# Editing a minibinder against a DUF4878 protein

The target, a DUF4878 domain-containing protein from a Spirochaetota bacterium: MRILIYCAILLIGFTSCQPSKPLTPQEAFNALKDAYTHNNMQNVAALLSTNSKKRIATVIHNLQSMNKAQLSAFAQYYGISSDSIKTMNIPEYLLLQKKIAATRGDDVLLTALSQPIAQVTIAQSKATVQLYNGMSLIFVKEGPYWYFEYE

The starting binder, 66 residues long: QRRVNLYDNFVDSAVDGLVPVLEPEMAETLKSAKGLSKKEREELRKKLEAEIIESAEDLRDKLRSA

The two are predicted to dock like this:
């Protein structure tokens, strides 16, 4: 009996520490807030809608179309390597976006995520999360889970 | 209610990052240009300024096509 208890405890200890997929827009908002505030961009990317991921991939492609002078200037100004842009993935783009927003002194996504939720309006597969400062964020349902619609 | 627009903020920020790097490079080019008349130097300055504006507008157009 005690050996079976130890094996059960060890099995629990080896389970993956992955965030639960959000079943509500409020859970998606709170998960996004936690991930974004701590720069966990792997988790931020996992909370994005399919449409958002497609659009970000297009923006990354367009960043990679910079000519040498543009790329050198952009990389120098933001303190990143030109090579990091050539191989950029979605989590790396999200970190770059946050770094750029901080450089300009206005991380609007962080500001929105720091607000209390004022109202959640759900129509079918779309949720609008209205915040007390007048901002809003859009979440979409894909299967049973809710994802952030990155605009 | 105001929706958060992350793409427009990123585009504007990316374009704004070009000018602070390109303007000093223009100034160095002008300093290094020897043997120019006063008129020729002013013409070079105007050309380089136009090239910076064109580069910034090109990047904005590239990023907004997403």
């Amino acid at each position: 009996m005690r050996i079976l208890i130890y094996c059960a405890i060890l099995l629990i200890g080896f389970t993956s520490c992955q965030p639960s997929k959000p079943l509500t827009p409020q859970e998606a908002f709170n998960a996004l807030k936690d991930a974004y505030t701590h720069n966990n961009m792997q988790n931020v990317a996992a909370l994005l809608s399919t449409n958002s991921k497609k659009r970000i991939a297009t923006v990354i492609h367009n960043l990679q179309s910079m000519n040498k002078a543009q790329l050198s200037a952009f990389a120098q100004y933001y303190g990143i390597s030109s090579d990091s842009i050539k191989t950029m993935n979605i989590p790396e783009y999200l970190l770059l976006q946050k770094k750029i927003a901080a450089t300009r002194g206005d991380d609007v996504l962080l500001t929105a995520l720091s607000q209390p939720i004022a109202q959640v309006t759900i129509a079918q597969s779309k949720a609008t999360v209205q915040l007390y400062n007048g901002m809003s964020l859009i979440f979409v349902k894909e299967g049973p889970y809710w994802y952030f619609e990155y605009e | 209610q105001r929706r958060v627009n992350l793409y427009d903020n990123f585009v504007d920020s990316a374009v704004d990052g070009l000018v602070p790097v390109l303007e000093p490079e223009m100034a160095e080019t002008l300093k290094s240009a020897k043997g120019l008349s006063k008129k020729e130097r002013e013409e070079l300055r105007k050309k380089l300024e136009a090239e910076i504006i064109e580069s910034a507008e090109d990047l904005r157009d590239k990023l907004r096509s997403a």

The binder's opening loop pairs with a target strand at G134 and S136. Its first helix sets F10 among the target's V59, L63, Y93, L96, Q97 and I100, then runs past F74 and Y77. Its second helix lies along the target's N62, M66 and Q70.

Every structure and binding effect here is computed, not measured. Edits always name binder residues. Each variant is compared with the working design, the best so far, and its edits carry forward only if it improves on that design.

## R3K+L18M+K62M

Problem: Does R3K+L18M+K62M reduce predicted binding?

Solution: Yes, sharply. In the starting binder, R3 forms a salt bridge with target E151, L18 touches target Q70, and K62 hydrogen-bonds to Q70 and the target's S65 backbone. Methionine cannot replace those side-chain bonds, which may matter, but the variant has no reliable placement to inspect.

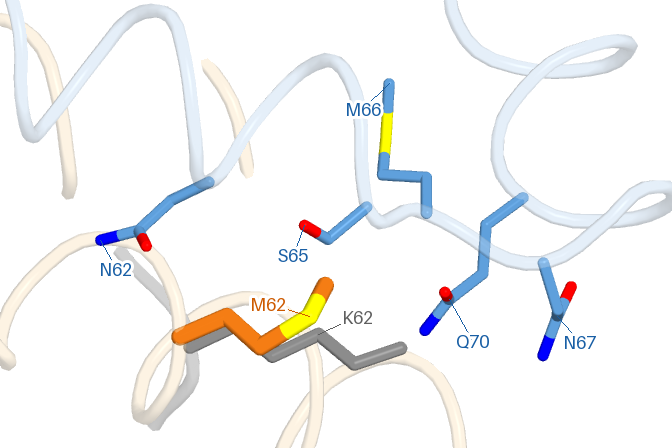
K62M near target N62, S65 and Q70, with the old side chain gray, the new one orange and target residues blue. These views use one predicted model apiece and draw its polar contacts as dashes; the description keeps to bonds found in a majority of the models.

## Q1R+Y7R+D16E

Problem: How does Q1R+Y7R+D16E look for binding?

Solution: Poor; predicted binding deteriorates. Binder R1 shifts from target G134 to T128 and Q130, and E16 preserves the salt bridge to target R104. R7 keeps its backbone bond to target E151 but gives up tyrosine's packing against R55 and V59, a plausible cost.

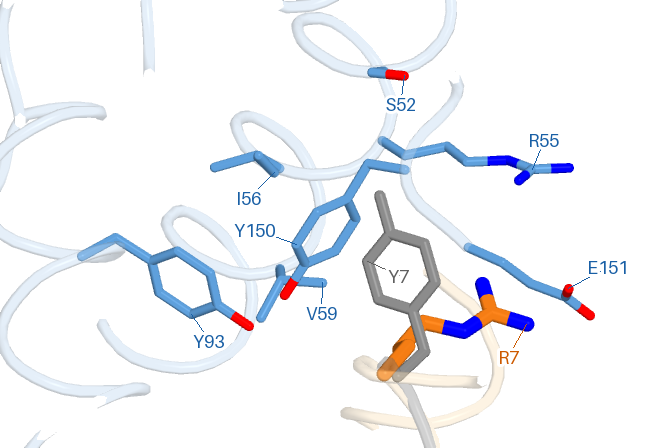
Y7R beside target R55, V59 and E151.

## L6H+A14G+S65E

Problem: If L6H+A14G+S65E were made, would binding suffer?

Solution: Yes, it is expected to suffer badly. The edits put a polar ring where binder L6 meets target L109, F148 and Y150, remove the methyl touching target F74, and replace a serine bonded to target N62. Lost nonpolar contact may contribute, though the new arrangement is uncertain.

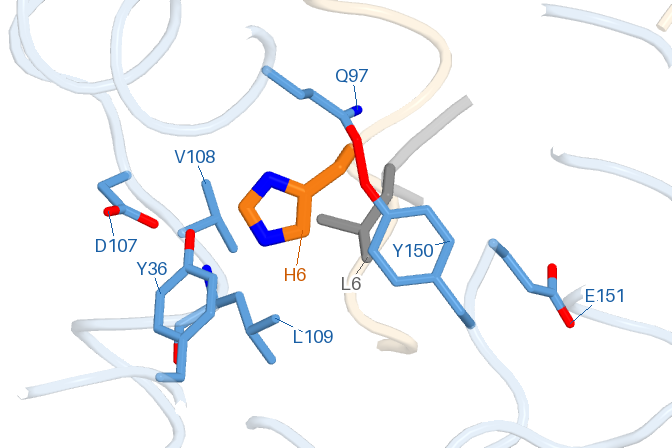
L6H near target L109 and Y150.

## L18I+D58L+K62M

Problem: Does L18I+D58L+K62M help or hurt?

Solution: It hurts predicted binding severely, leaving no dependable model of the complex. All three original residues contact target Q70, and binder D58 and K62 do so through hydrogen bonds. Nonpolar replacements may leave that amide short of partners.

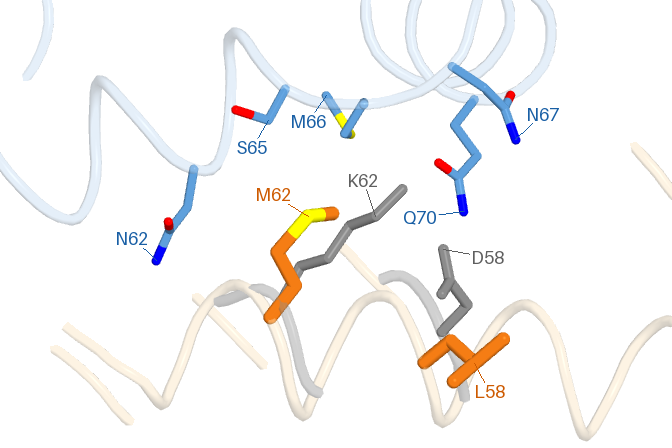
K62M and D58L near target N62, S65 and Q70.

## Y7F+K62H

Problem: Good or bad for binding: Y7F+K62H?

Solution: Neither; predicted binding is about the same, so the working design stays. Binder F7 retains target V59 and the backbone bond to E151, suggesting the tyrosine hydroxyl is dispensable. H62 loses lysine's bond to target Q70 but adds bonds to N62 and S65, which may compensate.

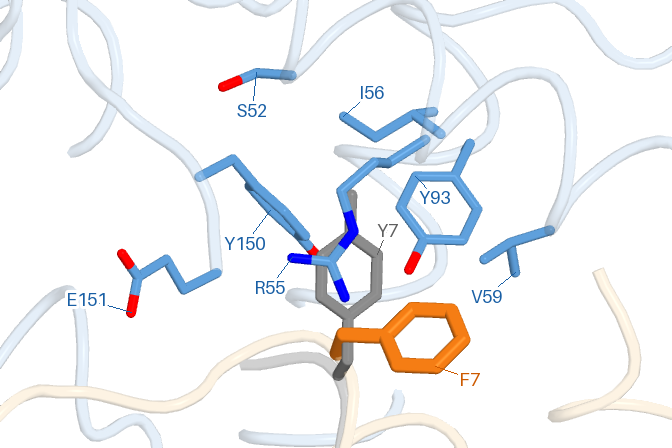
Y7F beside target R55, V59 and E151.

## S13N+A14L

Problem: Does the S13N+A14L variant bind more tightly than the working design?

Solution: No, less tightly, by prediction. Binder S13 hydrogen-bonds to target Y78 and R104, while A14 sits against F74. Leucine may crowd that ring, but without a trustworthy structure this remains a guess.

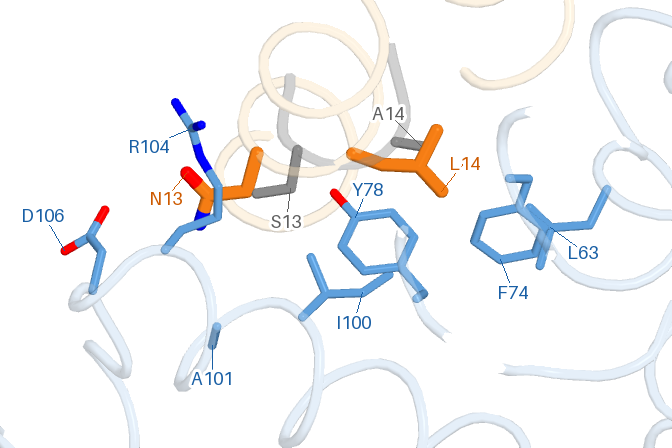
S13N and A14L near target F74, Y78 and R104.

## R2Y+D12Q

Problem: Does R2Y+D12Q reduce binding?

Solution: Yes, it is predicted to. Binder R2 bonds to target G134 and S136 through its backbone, which tyrosine could also do, and D12 has no consistent partner. Those contacts do not explain the loss, and the variant's position is unresolved.

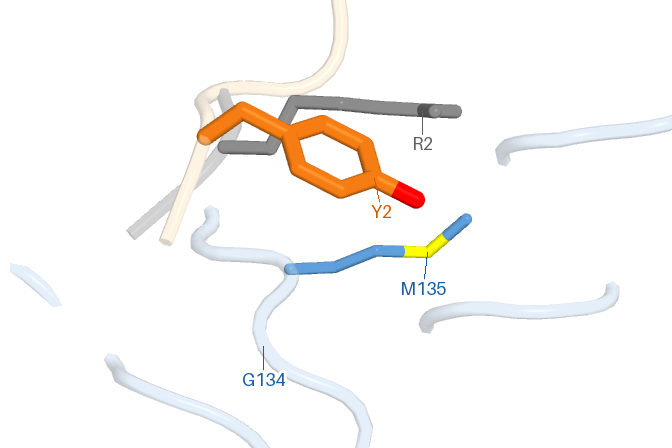
R2Y beside target G134 and M135.

## F10V+S13L+A66Y

Problem: How does F10V+S13L+A66Y look for binding?

Solution: Very poor; predicted binding collapses, with no convincing fit. Valine probably underfills the largely hydrophobic pocket around binder F10. Meanwhile, L13 cannot make serine's side-chain bond to target R104, and Y66 adds bulk where alanine meets target T58 and V59.

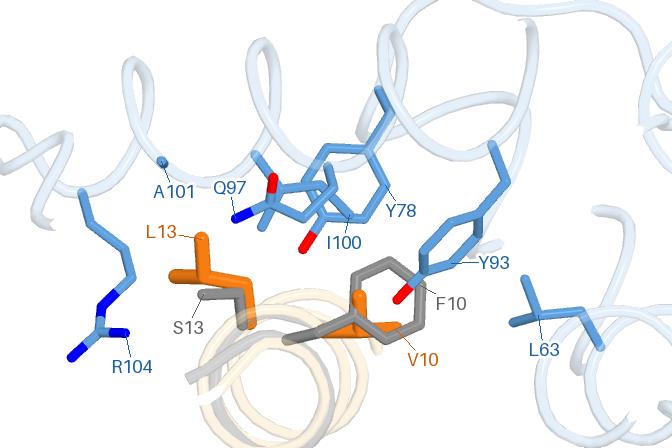
F10V and S13L near target L63, Y93, I100 and R104.

## L22V+K62W+S65K

Problem: If L22V+K62W+S65K were made, would binding suffer?

Solution: Yes, the predicted loss is large. Valine shortens the side chain touching target A73, while tryptophan and lysine replace residues bonded around target N62, S65 and Q70. That polar patch may not accommodate the bulk, although no credible structure shows it.

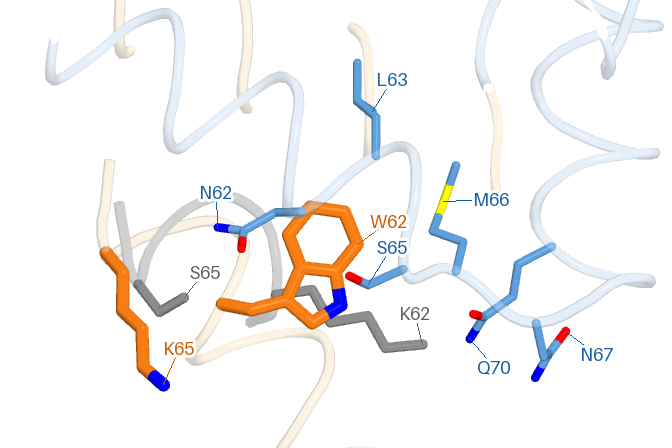
K62W and S65K near target N62, S65 and Q70.

## A14I+V21Y+L63G

Problem: Does A14I+V21Y+L63G help or hurt?

Solution: It hurts greatly in the prediction, and the binder's placement becomes doubtful. Larger side chains arrive against target F74 and the A73, Q76 and Y77 patch, while glycine removes packing against target N62 and L63. Crowding, a cavity or both could be responsible.

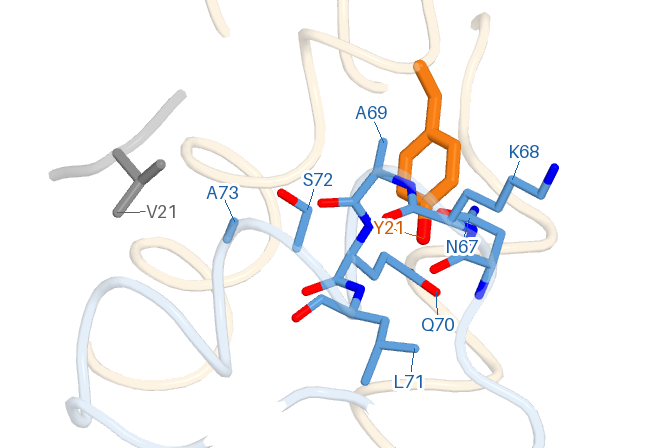
V21Y, overlaid on the earlier design's pose, near target A69, S72 and A73.

## N5D+Y7R

Problem: Good or bad for binding: N5D+Y7R?

Solution: Bad; computed binding falls. Binder position 5 only grazes target E151, before and after. R7 again keeps its backbone bond and loses its packing, and here its positive charge sits near target R55. Both Y7R variants thus suggest a poor fit for arginine, though neither isolates it.

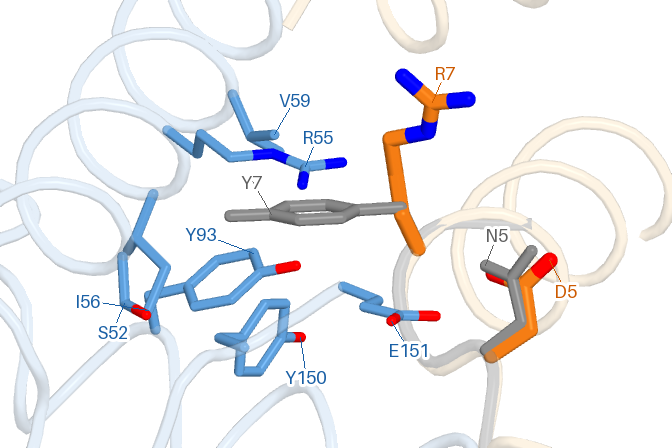
Y7R and N5D near target R55, V59 and E151.

## R2L+L59A

Problem: Does the R2L+L59A variant bind more tightly than the working design?

Solution: No, it is predicted to bind far less tightly, with no settled position. Alanine probably cannot reach target M66 as binder L59 does. R2 is also replaced in another weakened variant, so its side chain may matter beyond the backbone pairing with target G134 and S136.

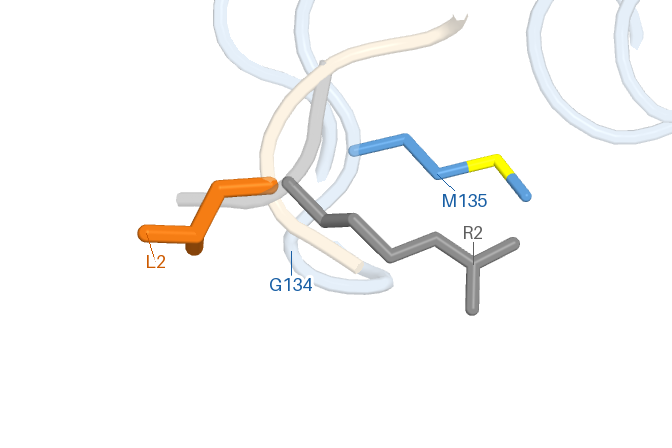
R2L beside target G134 and M135.

## G17A+E25R

Problem: Does G17A+E25R reduce binding?

Solution: No, it increases predicted binding, and both edits join the working design. Binder G17 only brushes the target, whereas A17 nestles against target F74, Y77 and Y78; alanine also favors a helix. E25 has no regular partner, but R25 reaches target S72 and Q76 with hydrogen bonds. Either edit could supply the gain.

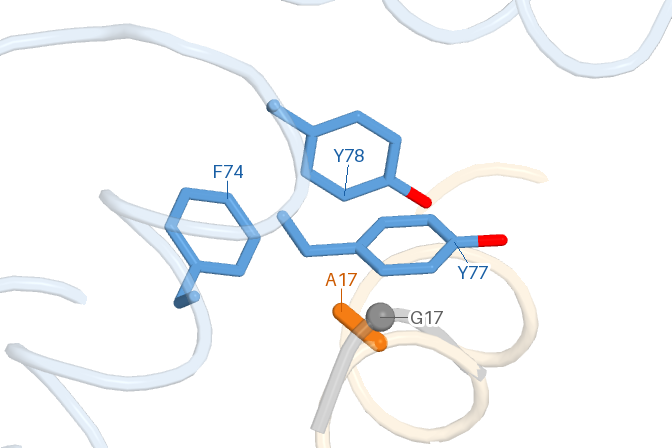
G17A against target F74, Y77 and Y78.

## R3I+D58E+L59I

Problem: How does R3I+D58E+L59I look for binding?

Solution: Very poor; predicted binding drops steeply. Isoleucine cannot form binder R3's salt bridge to target E151. The other edits lengthen the acid bonded to target Q70 and reshape the residue against M66. With the complex so uncertain, their effects cannot be separated.

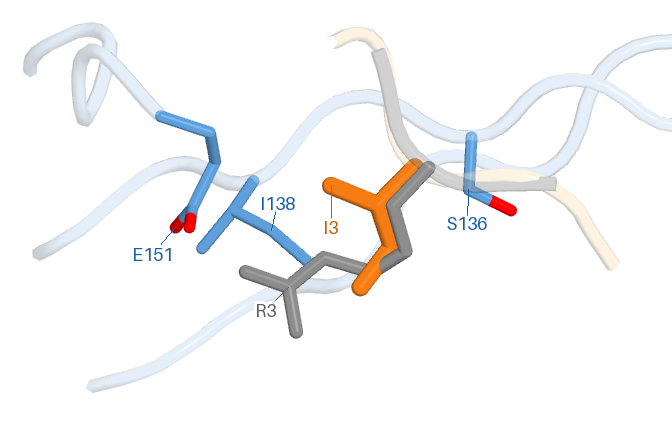
R3I near target S136, I138 and E151.

## L6P+S13D

Problem: If L6P+S13D were made, would binding suffer?

Solution: Yes, heavily, according to the prediction. Binder D13 gains a salt bridge to target R104 and a further bond to Y78. However, P6 retains only target Y150 among leucine's partners, and both it and Y7 lose their backbone bonds to target E151. Those losses may outweigh the new charge pair.

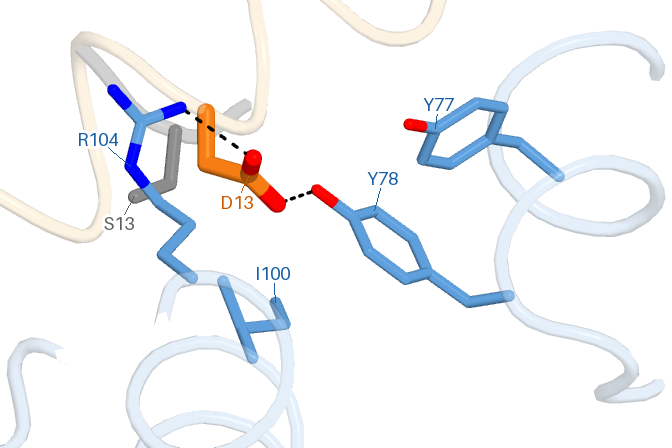
S13D near target Y78, I100 and R104.

## L6P+D12I+L18F

Problem: Does L6P+D12I+L18F help or hurt?

Solution: It hurts predicted binding badly. Binder I12 gains contact with target R104, and F18 still touches Q70. But P6 again holds only target Y150, and binder positions 6 and 7 again release the E151 backbone. Proline, which has no backbone NH to donate, may unsettle this stretch with these neighbors.

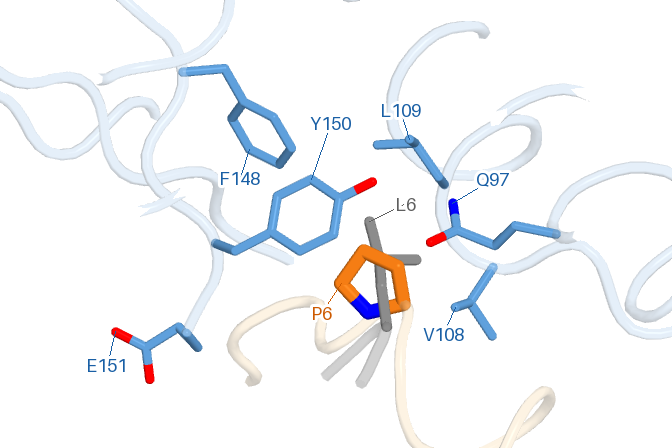
L6P near target L109, Y150 and E151.

## F10Y+L59K+L63V

Problem: Good or bad for binding: F10Y+L59K+L63V?

Solution: Very bad, as predicted, and no clear binding mode emerges. The edits add a hydroxyl in binder F10's mostly nonpolar pocket, put a charge beside target M66, and shorten the leucine facing target N62 and L63. Each could disrupt hydrophobic packing.

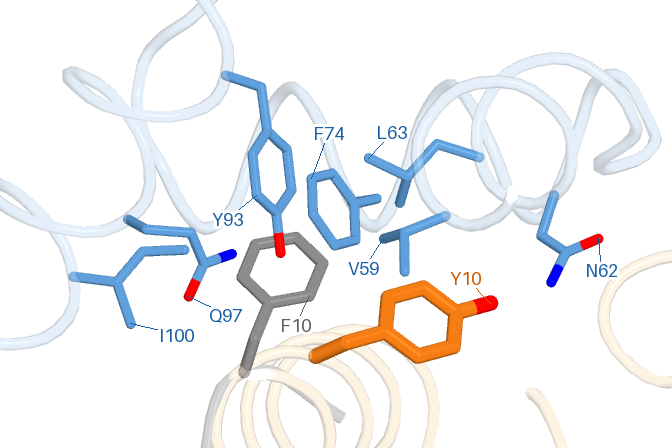
F10Y among target V59, L63, Y93 and I100.

## L6P+Y7K+S13H

Problem: Does the L6P+Y7K+S13H variant bind more tightly than the working design?

Solution: Yes, far more tightly by prediction, and all three edits carry forward. This time binder P6 touches target L109 as well as Y150. K7 keeps the backbone bond to target E151 and the packing against R55 and V59, and adds contact with Y150 and E151. H13 trades serine's bond to target R104 for contact with I100, while still lying against R104.

Unlike arginine, lysine preserves position 7's packing, so positive charge alone seems no obstacle. It may also hold the backbone in a way that accommodates proline, though no variant isolates that effect.

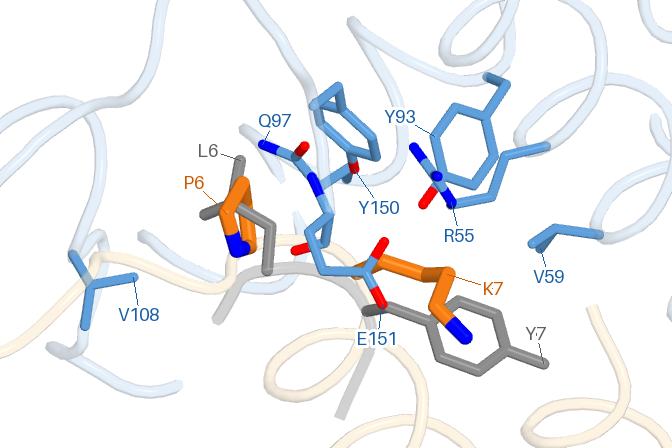
Y7K and L6P near target R55, V59, Y150 and E151.

## L18I+P20L+S55G

Problem: Does L18I+P20L+S55G reduce binding?

Solution: No, predicted binding improves, and the edits are kept. Binder I18 adds target F74 to its Q70 contact. L20 still meets target Y77 and may make a steadier helix than proline. G55 keeps only the backbone bond to Q70. Target R104 gains a hydrogen bond from binder H13 and loses its salt bridge with D16. The earlier loss with L18I may therefore owe more to its companions, D58L and K62M.

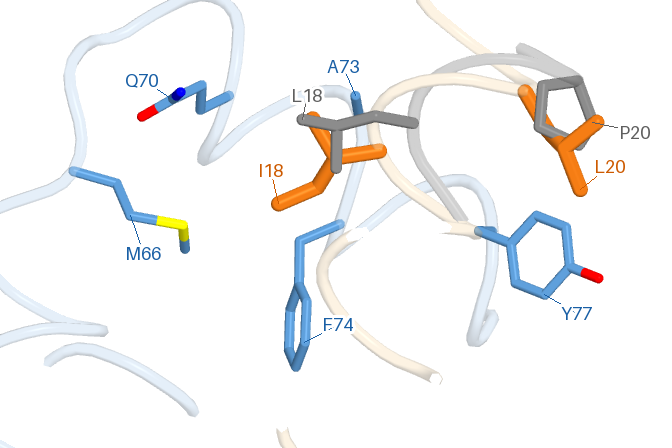
L18I and P20L near target Q70, F74 and Y77.

## What this target wants

The best design overall carries L6P+Y7K+S13H+G17A+L18I+P20L+E25R+S55G. It has a confidently modelled interface and far better predicted binding than the start.

Its sequence: QRRVNPKDNFVDHAVDAIVLVLEPRMAETLKSAKGLSKKEREELRKKLEAEIIEGAEDLRDKLRSA

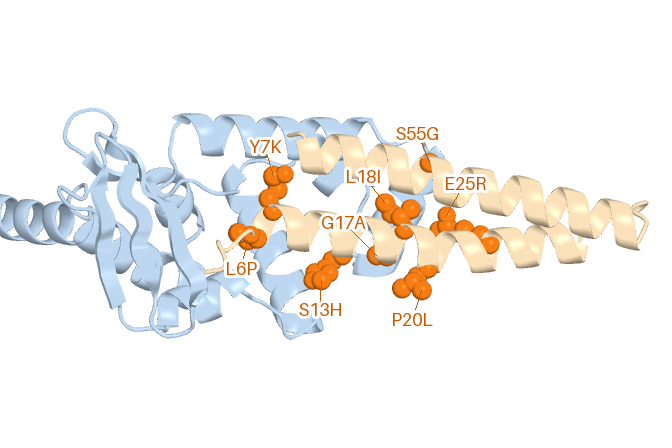
The final complex, with the target pale blue, the binder pale orange and side chains that differ from the start as orange spheres.

The predictions favor keeping binder R2 and V4 paired with the target strand at G134 and S136, with R3 alongside. They favor proline at binder position 6 in the company of K7 and H13, where position 7 keeps its backbone bond to target E151 and its packing against V59.

Along the first helix, they favor phenylalanine at 10 in the hydrophobic pocket, histidine at 13 by target I100 and R104, and small alanines at 14 and 17 against the target's aromatic rings. Aliphatic side chains at binder 18, 20, 21 and 22 cover the surface from target A69 to Y77, and arginine at 25 reaches S72 and Q76. On the second helix, they favor leucines at binder 59 and 63 and a hydrogen-bonding residue at 62.

Because the edits come in groups, the cautions are inferences. The predictions discourage arginine at binder position 7, resizing F10, bulk at 14, methionine or tryptophan at 62, and trading away the E151 backbone bond at position 7 for new contacts elsewhere.